# Reading the interface between a minibinder and FliJ

The starting design is an 85-residue minibinder that lays its second and fourth helices against the helices of its target, the flagellar protein FliJ of Streptococcus equi.

Starting design: SREAGKRILREIERRIRESGSRDPADVLEILKDVLEENDAEELEEFAELLYEYKVKNGVLFGGDPEGQVEIVAVIIEKYKKFRRQ

Target: MTALEKIRTAIRQKEEELEEQQEHYHQERLQMAAAHDELRGNYNQLQQLYASSYQAVSSYLRHYDASLITDQYTVLTRLIDDYQHRTEQCYHEQGRKMSQQEEAIDHHYRSQRQAIEKDITALRRQWREG

This is the structural model for those sequences.
Amino acid sequence: MTALEKIRTAIRQKEEELEEQQEHYHQERLQMAAAHDELRGNYNQLQQLYASSYQAVSSYLRHYDASLITDQYTVLTRLIDDYQHRTEQCYHEQGRKMSQQEEAIDHHYRSQRQAIEKDITALRRQWREG
Amino acid sequence: SREAGKRILREIERRIRESGSRDPADVLEILKDVLEENDAEELEEFAELLYEYKVKNGVLFGGDPEGQVEIVAVIIEKYKKFRRQ
Repeated sequence: MTALEKIRTAIRQKEEELEEQQEHYHQERLQMAAAHDELRGNYNQLQQLYASSYQAVSSYLRHYDASLITDQYTVLTRLIDDYQHRTEQCYHEQGRKMSQQEEAIDHHYRSQRQAIEKDITALRRQWREG
Repeated sequence: SREAGKRILREIERRIRESGSRDPADVLEILKDVLEENDAEELEEFAELLYEYKVKNGVLFGGDPEGQVEIVAVIIEKYKKFRRQ
């Protein structure tokens, strides 16, 4: 294999690496989008549970003496409010972590692409000068 | 297992008895504390146990608190599963 043929082979290998990195990046982005959709869906289901729980508590209490049950209703609704707040905090925290992961994925891909493109440029210069 | 549900129920009853309080706020705080000490799978078993117990025996904590306790157990169980993600 001649020196020029070795350089051309190296260029093709780097171009294949670039294509592989682009496909890997695309797959990572698809996985992140699916994770976002799953998180949102699970959040919505849990919010529906809180709404149904308020309704169930209200339904139970309508059938009893209001003066004896008011304190229990207040305590139960405060607990539901607490877990609803905890859920909102968890949702925002997980969303933030996913956004940070997306930024890391994007940054890693741009760095890899830039490094491969720099290698290709150097190899193309060698091929022209040789 | 059924054993986790029974253990949780006994612990709640023990802490309520030892507290000496019948204030709904105190009882609910004990319930919350015990349930939070257990994982989601144990809480699922506890909620199933309460449904069966309510059907067979009626009253667990005076009045109809079994429905209220079940609601709390399910909320904490589902929150723990959500937090895991």

Every structure and binding effect described here is computed, and none is measured.

Binder helix 4 presents a largely hydrophobic stripe running from Ile71 through Ile75 and Tyr79 to Phe82. On helix 2, Leu28 meets aliphatic side chains, while Lys32 and Glu36 form salt bridges with target Asp82 and Arg86, respectively.

Each variant is built from the incumbent, the best design so far, and compared with it. Residues belong to the binder unless identified as the target's.

## Val72→Pro and Phe82→Leu

Q: What do Val72→Pro and Phe82→Leu do in helix 4?

A: They bring a large predicted loss. In the incumbent, Val72 rests on target Leu79, and Phe82 nestles among target Leu39, Asn42, Tyr43, Leu46, Thr87, Cys90 and Tyr91. The variant cannot be placed reliably. Proline may disrupt the helix and leucine may underfill the pocket, but their effects cannot be separated.

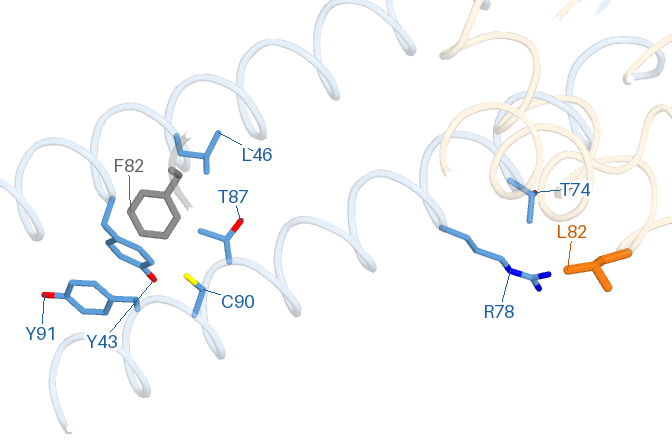
Phe82→Leu is overlaid on the incumbent's pose, with the old side chain gray, the new one orange and target residues, including Tyr43, Leu46 and Tyr91, blue. Each close-up shows one of several predicted models, with close polar atoms joined by dashes; the text counts only contacts that most of the models share.

## Ile75→Tyr and Tyr79→Ile

Q: Can helix 4 trade two side chains through Ile75→Tyr and Tyr79→Ile?

A: By the model, the result is far less likely to bind. Ile75 normally meets target Leu49, Tyr50 and Tyr83, and Tyr79 lies against target Tyr83, Arg86 and Thr87. No dependable arrangement emerges after the swap, suggesting that it matters where the bulk sits.

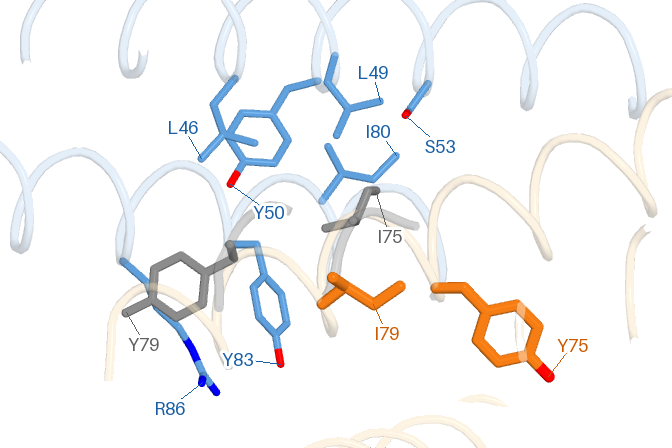
Ile75→Tyr and Tyr79→Ile are overlaid on the incumbent's pose near target Leu49, Tyr50 and Tyr83.

## Ala25→Arg and Ile76→Ala

Q: How does Ala25→Arg in helix 2 fare with Ile76→Ala in helix 4?

A: The predicted loss is large. Arginine settles against target Val75, which alanine only grazes, but shortening residue 76 nearly removes its contact with target Tyr83. The lost hydrophobic packing may outweigh the new contact.

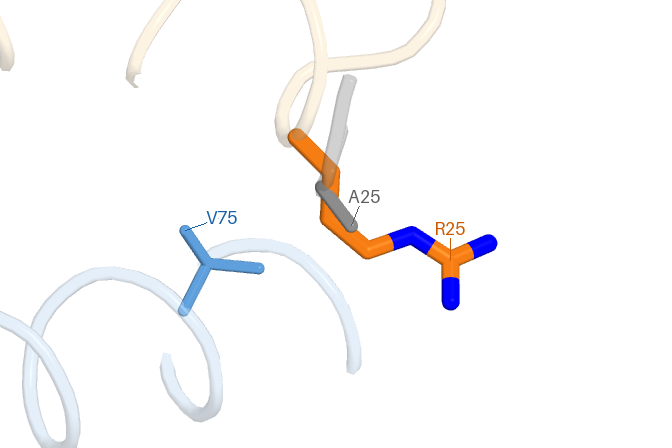
Ala25→Arg appears beside target Val75.

## Ala25→Ile and Lys78→Met

Q: What comes of two hydrophobic replacements, Ala25→Ile and Lys78→Met?

A: Binding becomes much less likely in the model. Residue 25 goes from brushing target Val75 to brushing target Gln72. On helix 4, Met78 keeps lysine's contact with target Leu49 and adds target Leu46, while a close approach of like charges between Lys32 and target Arg86 disappears. These contacts do not explain the loss.

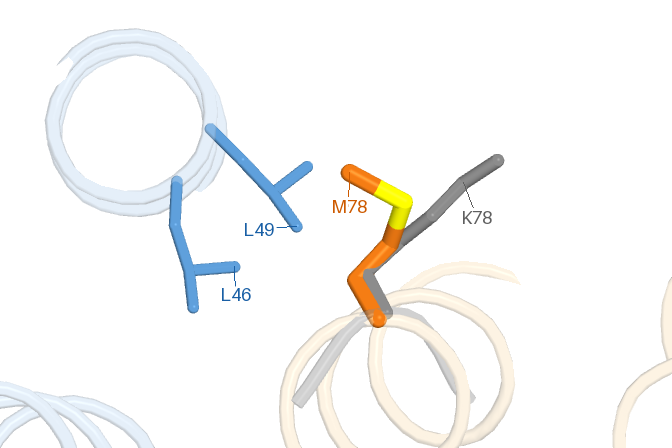
Lys78→Met is shown with target Leu46 and Leu49.

## Leu28→Tyr and Phe82→Trp

Q: What happens when Leu28→Tyr and Phe82→Trp enlarge two interface residues?

A: A large predicted loss follows. Residue 28 keeps target Val75 and Leu76 but loses target Leu79, and residue 82 loses target Leu39. Despite a new backbone hydrogen bond between Gln68 and target Tyr60, Ile75 leaves target Tyr50 and Tyr79 leaves target Thr87. The added bulk may unseat helix 4.

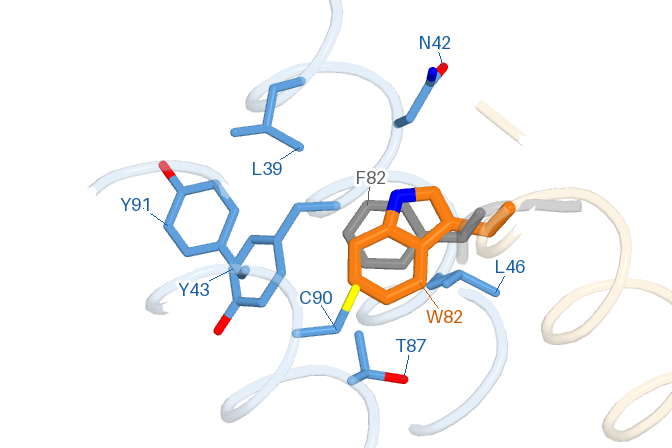
Phe82→Trp is drawn among target Leu39, Tyr43, Leu46 and Tyr91.

## Glu36→Tyr and Ile71→Val

Q: Where do Glu36→Tyr and Ile71→Val take the design?

A: It is far less likely to bind, by the model, and its placement is uncertain. Glu36 ordinarily hydrogen-bonds to target Tyr83 and pairs with target Arg86, while Ile71 leans on target Tyr60. Tyrosine cannot supply that salt bridge and valine has less reach, so either could contribute.

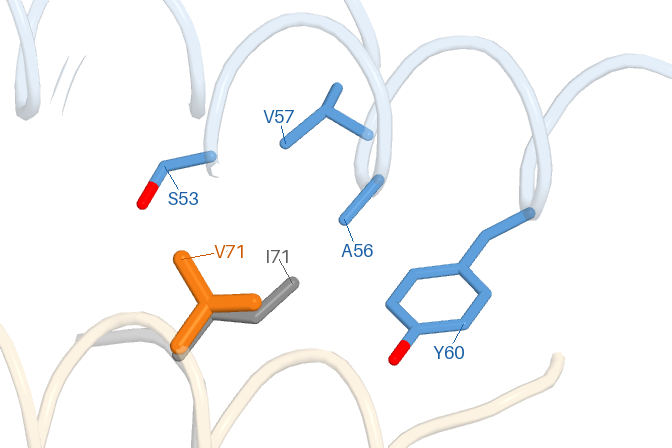
Ile71→Val appears near target Ala56, Val57 and Tyr60.

## Gly67→Asp and Tyr79→Arg

Q: How does helix 4 respond to the charges of Gly67→Asp and Tyr79→Arg?

A: The model predicts a large loss and finds no trustworthy pose. Gly67 originally just skims target Tyr60, so aspartate might crowd that ring. Arginine at 79 would put a positive charge where the tyrosine lies against target Arg86, a plausible source of repulsion.

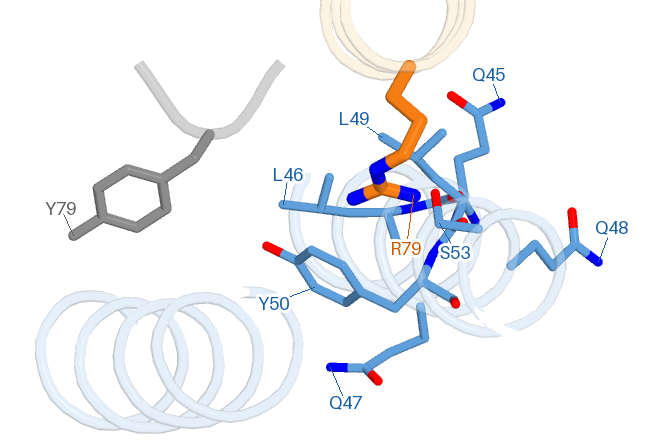
Tyr79→Arg is overlaid on the incumbent's pose, with target Leu46, Leu49 and Tyr50 among the residues drawn.

## Leu28→Val and Gln85→His

Q: What is the effect of Leu28→Val with Gln85→His at the binder's tail?

A: Predicted binding is essentially unchanged, and the incumbent stays. Of leucine's three partners, Val28 retains only target Val75. His85 gives up glutamine's packing and hydrogen bond with target Asn42 and merely brushes target Gln94. Those lost contacts appear dispensable, unless the two replacements offset each other.

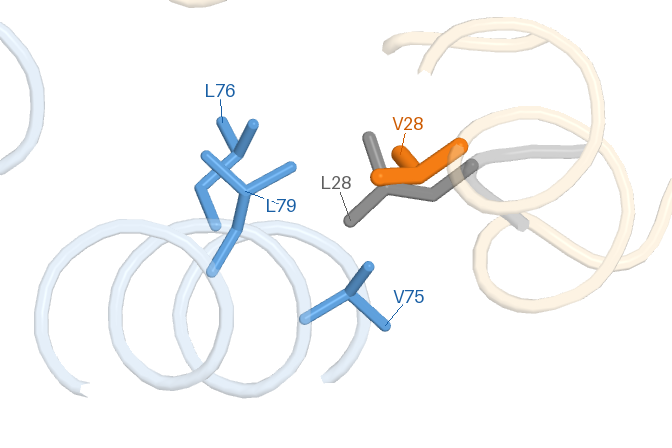
Leu28→Val is shown with target Val75, Leu76 and Leu79.

## Ile71→Val and Ile76→Pro

Q: What follows from Ile71→Val and Ile76→Pro?

A: This variant is much less likely to bind, according to the model. The original isoleucines touch target Tyr60 and Tyr83, respectively, and their successors cannot be located with confidence. Proline lacks the amide hydrogen that a helix uses, making it a reasonable suspect, although Val71 is not cleared.

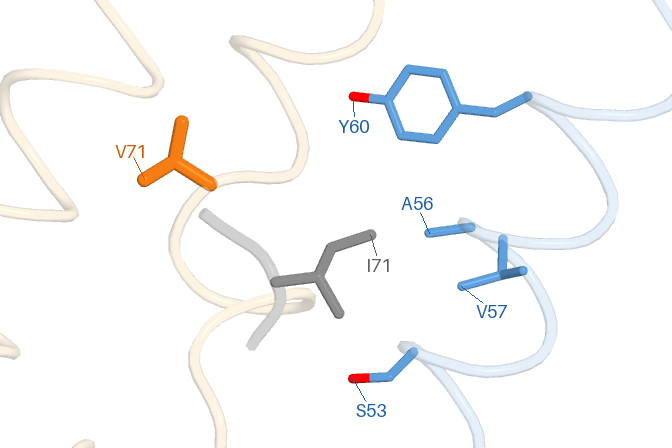
Ile71→Val is overlaid on the incumbent's pose near target Ser53, Val57 and Tyr60.

## Glu36→Gln and Gln85→Asp

Q: Does it matter if Glu36→Gln and Gln85→Asp move a negative charge to the tail?

A: Yes, the predicted loss is large, and no reliable complex emerges. Glutamine can hydrogen-bond but cannot reproduce the salt bridge to target Arg86. Aspartate shortens and charges the residue that meets target Asn42. Both variants lacking Glu36 fare badly, which suggests, without isolating it, that its charge matters.

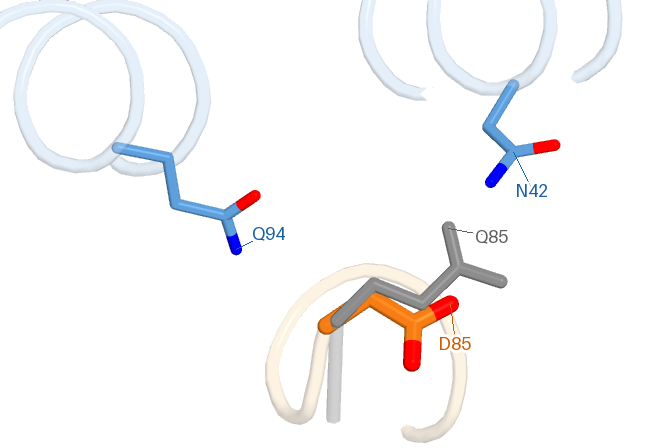
Gln85→Asp appears with target Asn42 and Gln94.

## Lys32→Tyr and Phe82→Trp

Q: What do the aromatic replacements Lys32→Tyr and Phe82→Trp produce?

A: They produce a large predicted loss. Tyr32 keeps target Leu79, adds target Tyr83 and hydrogen-bonds to target Arg86, but forfeits the salt bridge to target Asp82. Asp23 also nears the like-charged target Asp71. Trp82 retains all of phenylalanine's partners, yet Ile75 and Tyr79 again lose target Tyr50 and Thr87, hinting that tryptophan disturbs neighbouring packing.

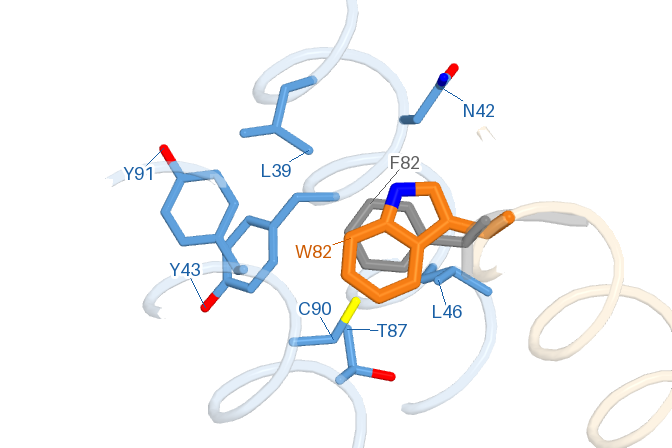
Phe82→Trp is shown with target Tyr43, Thr87, Cys90 and Tyr91.

## Gln68→His and Tyr79→Met

Q: How do Gln68→His and Tyr79→Met play out along helix 4?

A: By the model, binding is far less likely, and the new contacts are uncertain. Histidine may fit less well than glutamine against target Leu76, or flexible methionine may poorly imitate a flat ring beside target Tyr83 and Arg86.

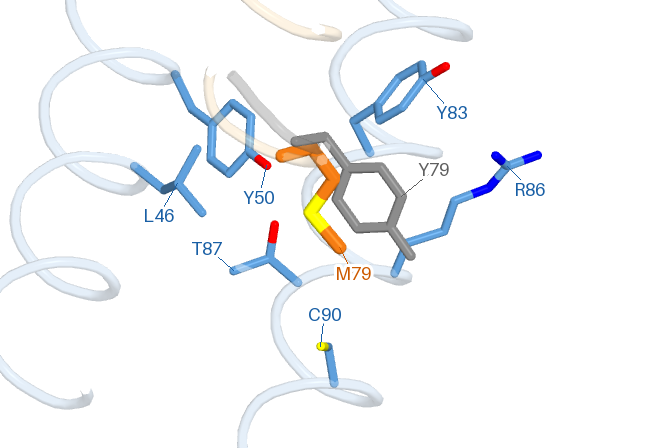
Tyr79→Met is drawn near target Tyr83, Arg86 and Thr87.

## Tyr79→Phe and Phe82→Trp

Q: What if rings replace rings, through Tyr79→Phe and Phe82→Trp?

A: The outcome is a large predicted loss, with no convincing pose. Residue 79, originally beside target Tyr83, sheds only a hydroxyl, while residue 82 brings a bigger ring to the site lined by target Tyr43 and Tyr91. Tryptophan now accompanies losses with three different partners, so crowding is a plausible reading.

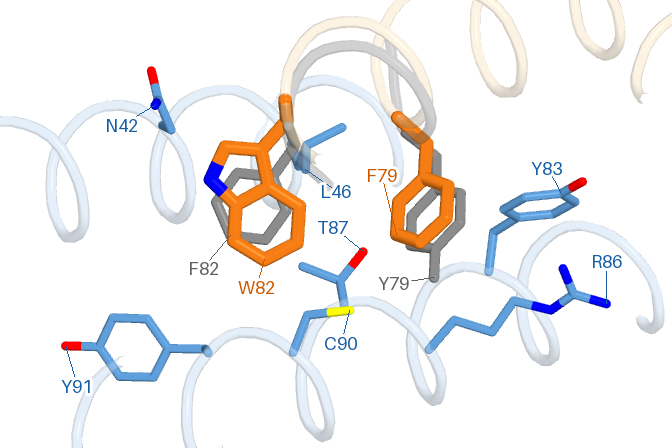
Tyr79→Phe and Phe82→Trp appear with target Leu46, Tyr83, Arg86 and Tyr91.

## Leu28→Glu and Asp64→Glu

Q: What do two glutamates do, Leu28→Glu in helix 2 and Asp64→Glu in the loop before helix 4?

A: They give a predicted loss, so the incumbent stands. Glu28 stays against target Val75 and Leu79 but loses target Leu76, and its charge probably suits this nonpolar patch poorly. Residue 64 exchanges faint contact with target Tyr60 and Tyr64 for faint contact with target Gln72, and it may contribute too.

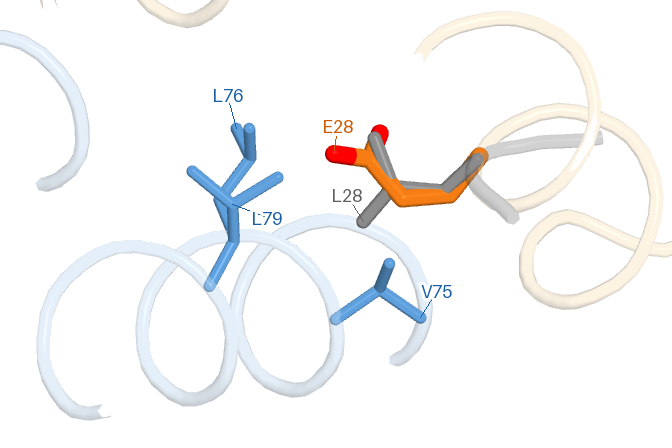
Leu28→Glu is shown with target Val75, Leu76 and Leu79.

## Gln68→Lys and Tyr79→Phe

Q: How does Gln68→Lys fare with Tyr79→Phe?

A: The pair gives a predicted gain, and both replacements enter the new incumbent. Lys68 keeps target Leu76 and also reaches target Tyr60, perhaps because its long aliphatic stem suits both. Phe79 retains target Tyr83, Arg86 and Thr87, so this packing needs no hydroxyl. Among like charges, Lys32 moves away from target Arg86 while Asp23 approaches target Asp71. Neither replacement can take sole credit.

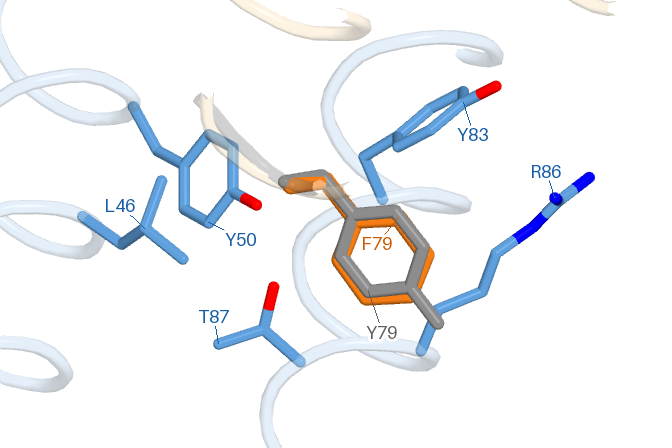
Tyr79→Phe is drawn with target Tyr83, Arg86 and Thr87.

## Ala25→Asn and Phe79→Glu

Q: What comes of the polar replacements Ala25→Asn and Phe79→Glu?

A: The variant is less likely to bind, by the model, and neither replacement is kept. Residue 25 shifts from target Asp71 to target Val75. Glu79 still touches target Tyr83, but trades packing against target Arg86 and Thr87 for a salt bridge with that arginine. Elsewhere, Lys68 adds target Tyr73 and Asp23 withdraws from target Asp71, while Arg83 nears the like-charged target Arg86. The salt bridge may be poor compensation for the ring, although Asn25 could share the blame.

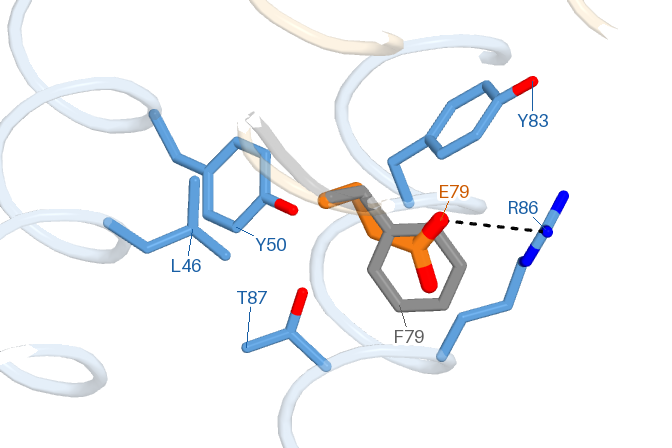
Phe79→Glu appears with target Tyr83, Arg86 and Thr87.

## Leu50→Phe and Glu77→Lys

Q: What happens with Leu50→Phe in helix 3 and Glu77→Lys in helix 4?

A: By the model, the design is more likely to bind, and both replacements are carried forward. Neither position touches the target consistently, before or after, although Ala25 gains a contact with target Gln72. The larger ring or the reversed charge might adjust how the binder's own helices sit together, but the contacts do not establish a cause.

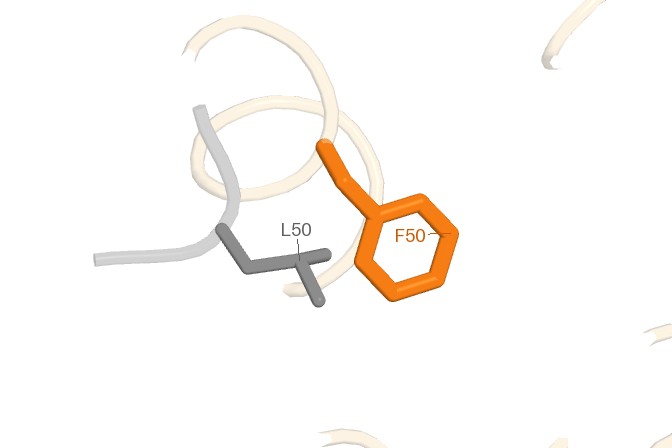
Leu50→Phe is shown with no target residue near enough to draw.

## The final design

The best design overall combines Leu50→Phe, Gln68→Lys, Glu77→Lys and Tyr79→Phe. It shows a large predicted gain over the start, and its interface is modelled with confidence.

Final design: SREAGKRILREIERRIRESGSRDPADVLEILKDVLEENDAEELEEFAELFYEYKVKNGVLFGGDPEGKVEIVAVIIKKFKKFRRQ

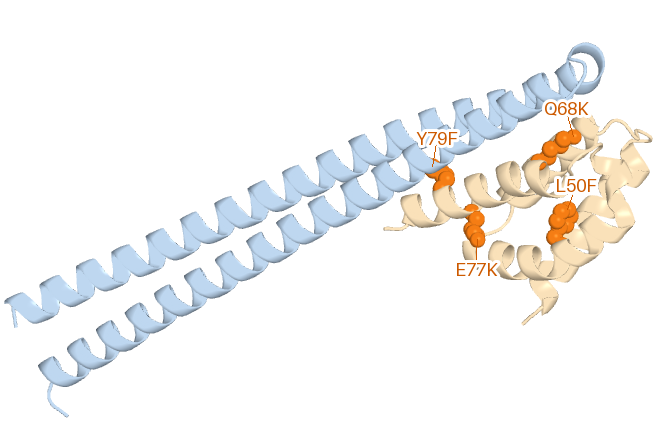
The final complex shows the target in pale blue and the binder in pale orange, with side chains that differ from the start as orange spheres.

## What this target wants from a binder

The predictions favor a closely fitted hydrophobic face on helix 4. Phenylalanine at 82 fills the pocket around target Tyr43, Leu46 and Tyr91, and phenylalanine or tyrosine at 79 lies against target Tyr83, Arg86 and Thr87. Branched aliphatic side chains at 72, 75 and 76 together cover target Leu49, Tyr50, Leu79 and Tyr83. Lysine suits 68, where in the final model it rests on target Tyr60 and Leu76 and hydrogen-bonds to target Gln72.

On helix 2, they favor leucine or valine at 28 and glutamate at 36, which pairs with target Arg86 and hydrogen-bonds to target Tyr83. Away from the interface, Phe50 and Lys77 are favored together.

Because the replacements come in pairs, each warning is an inference. The predictions argue against proline within helix 4, tryptophan at 82, a nonaromatic residue at 79, alanine at 76, a negative charge or a large ring at 28, and removal of the negative charge at 36.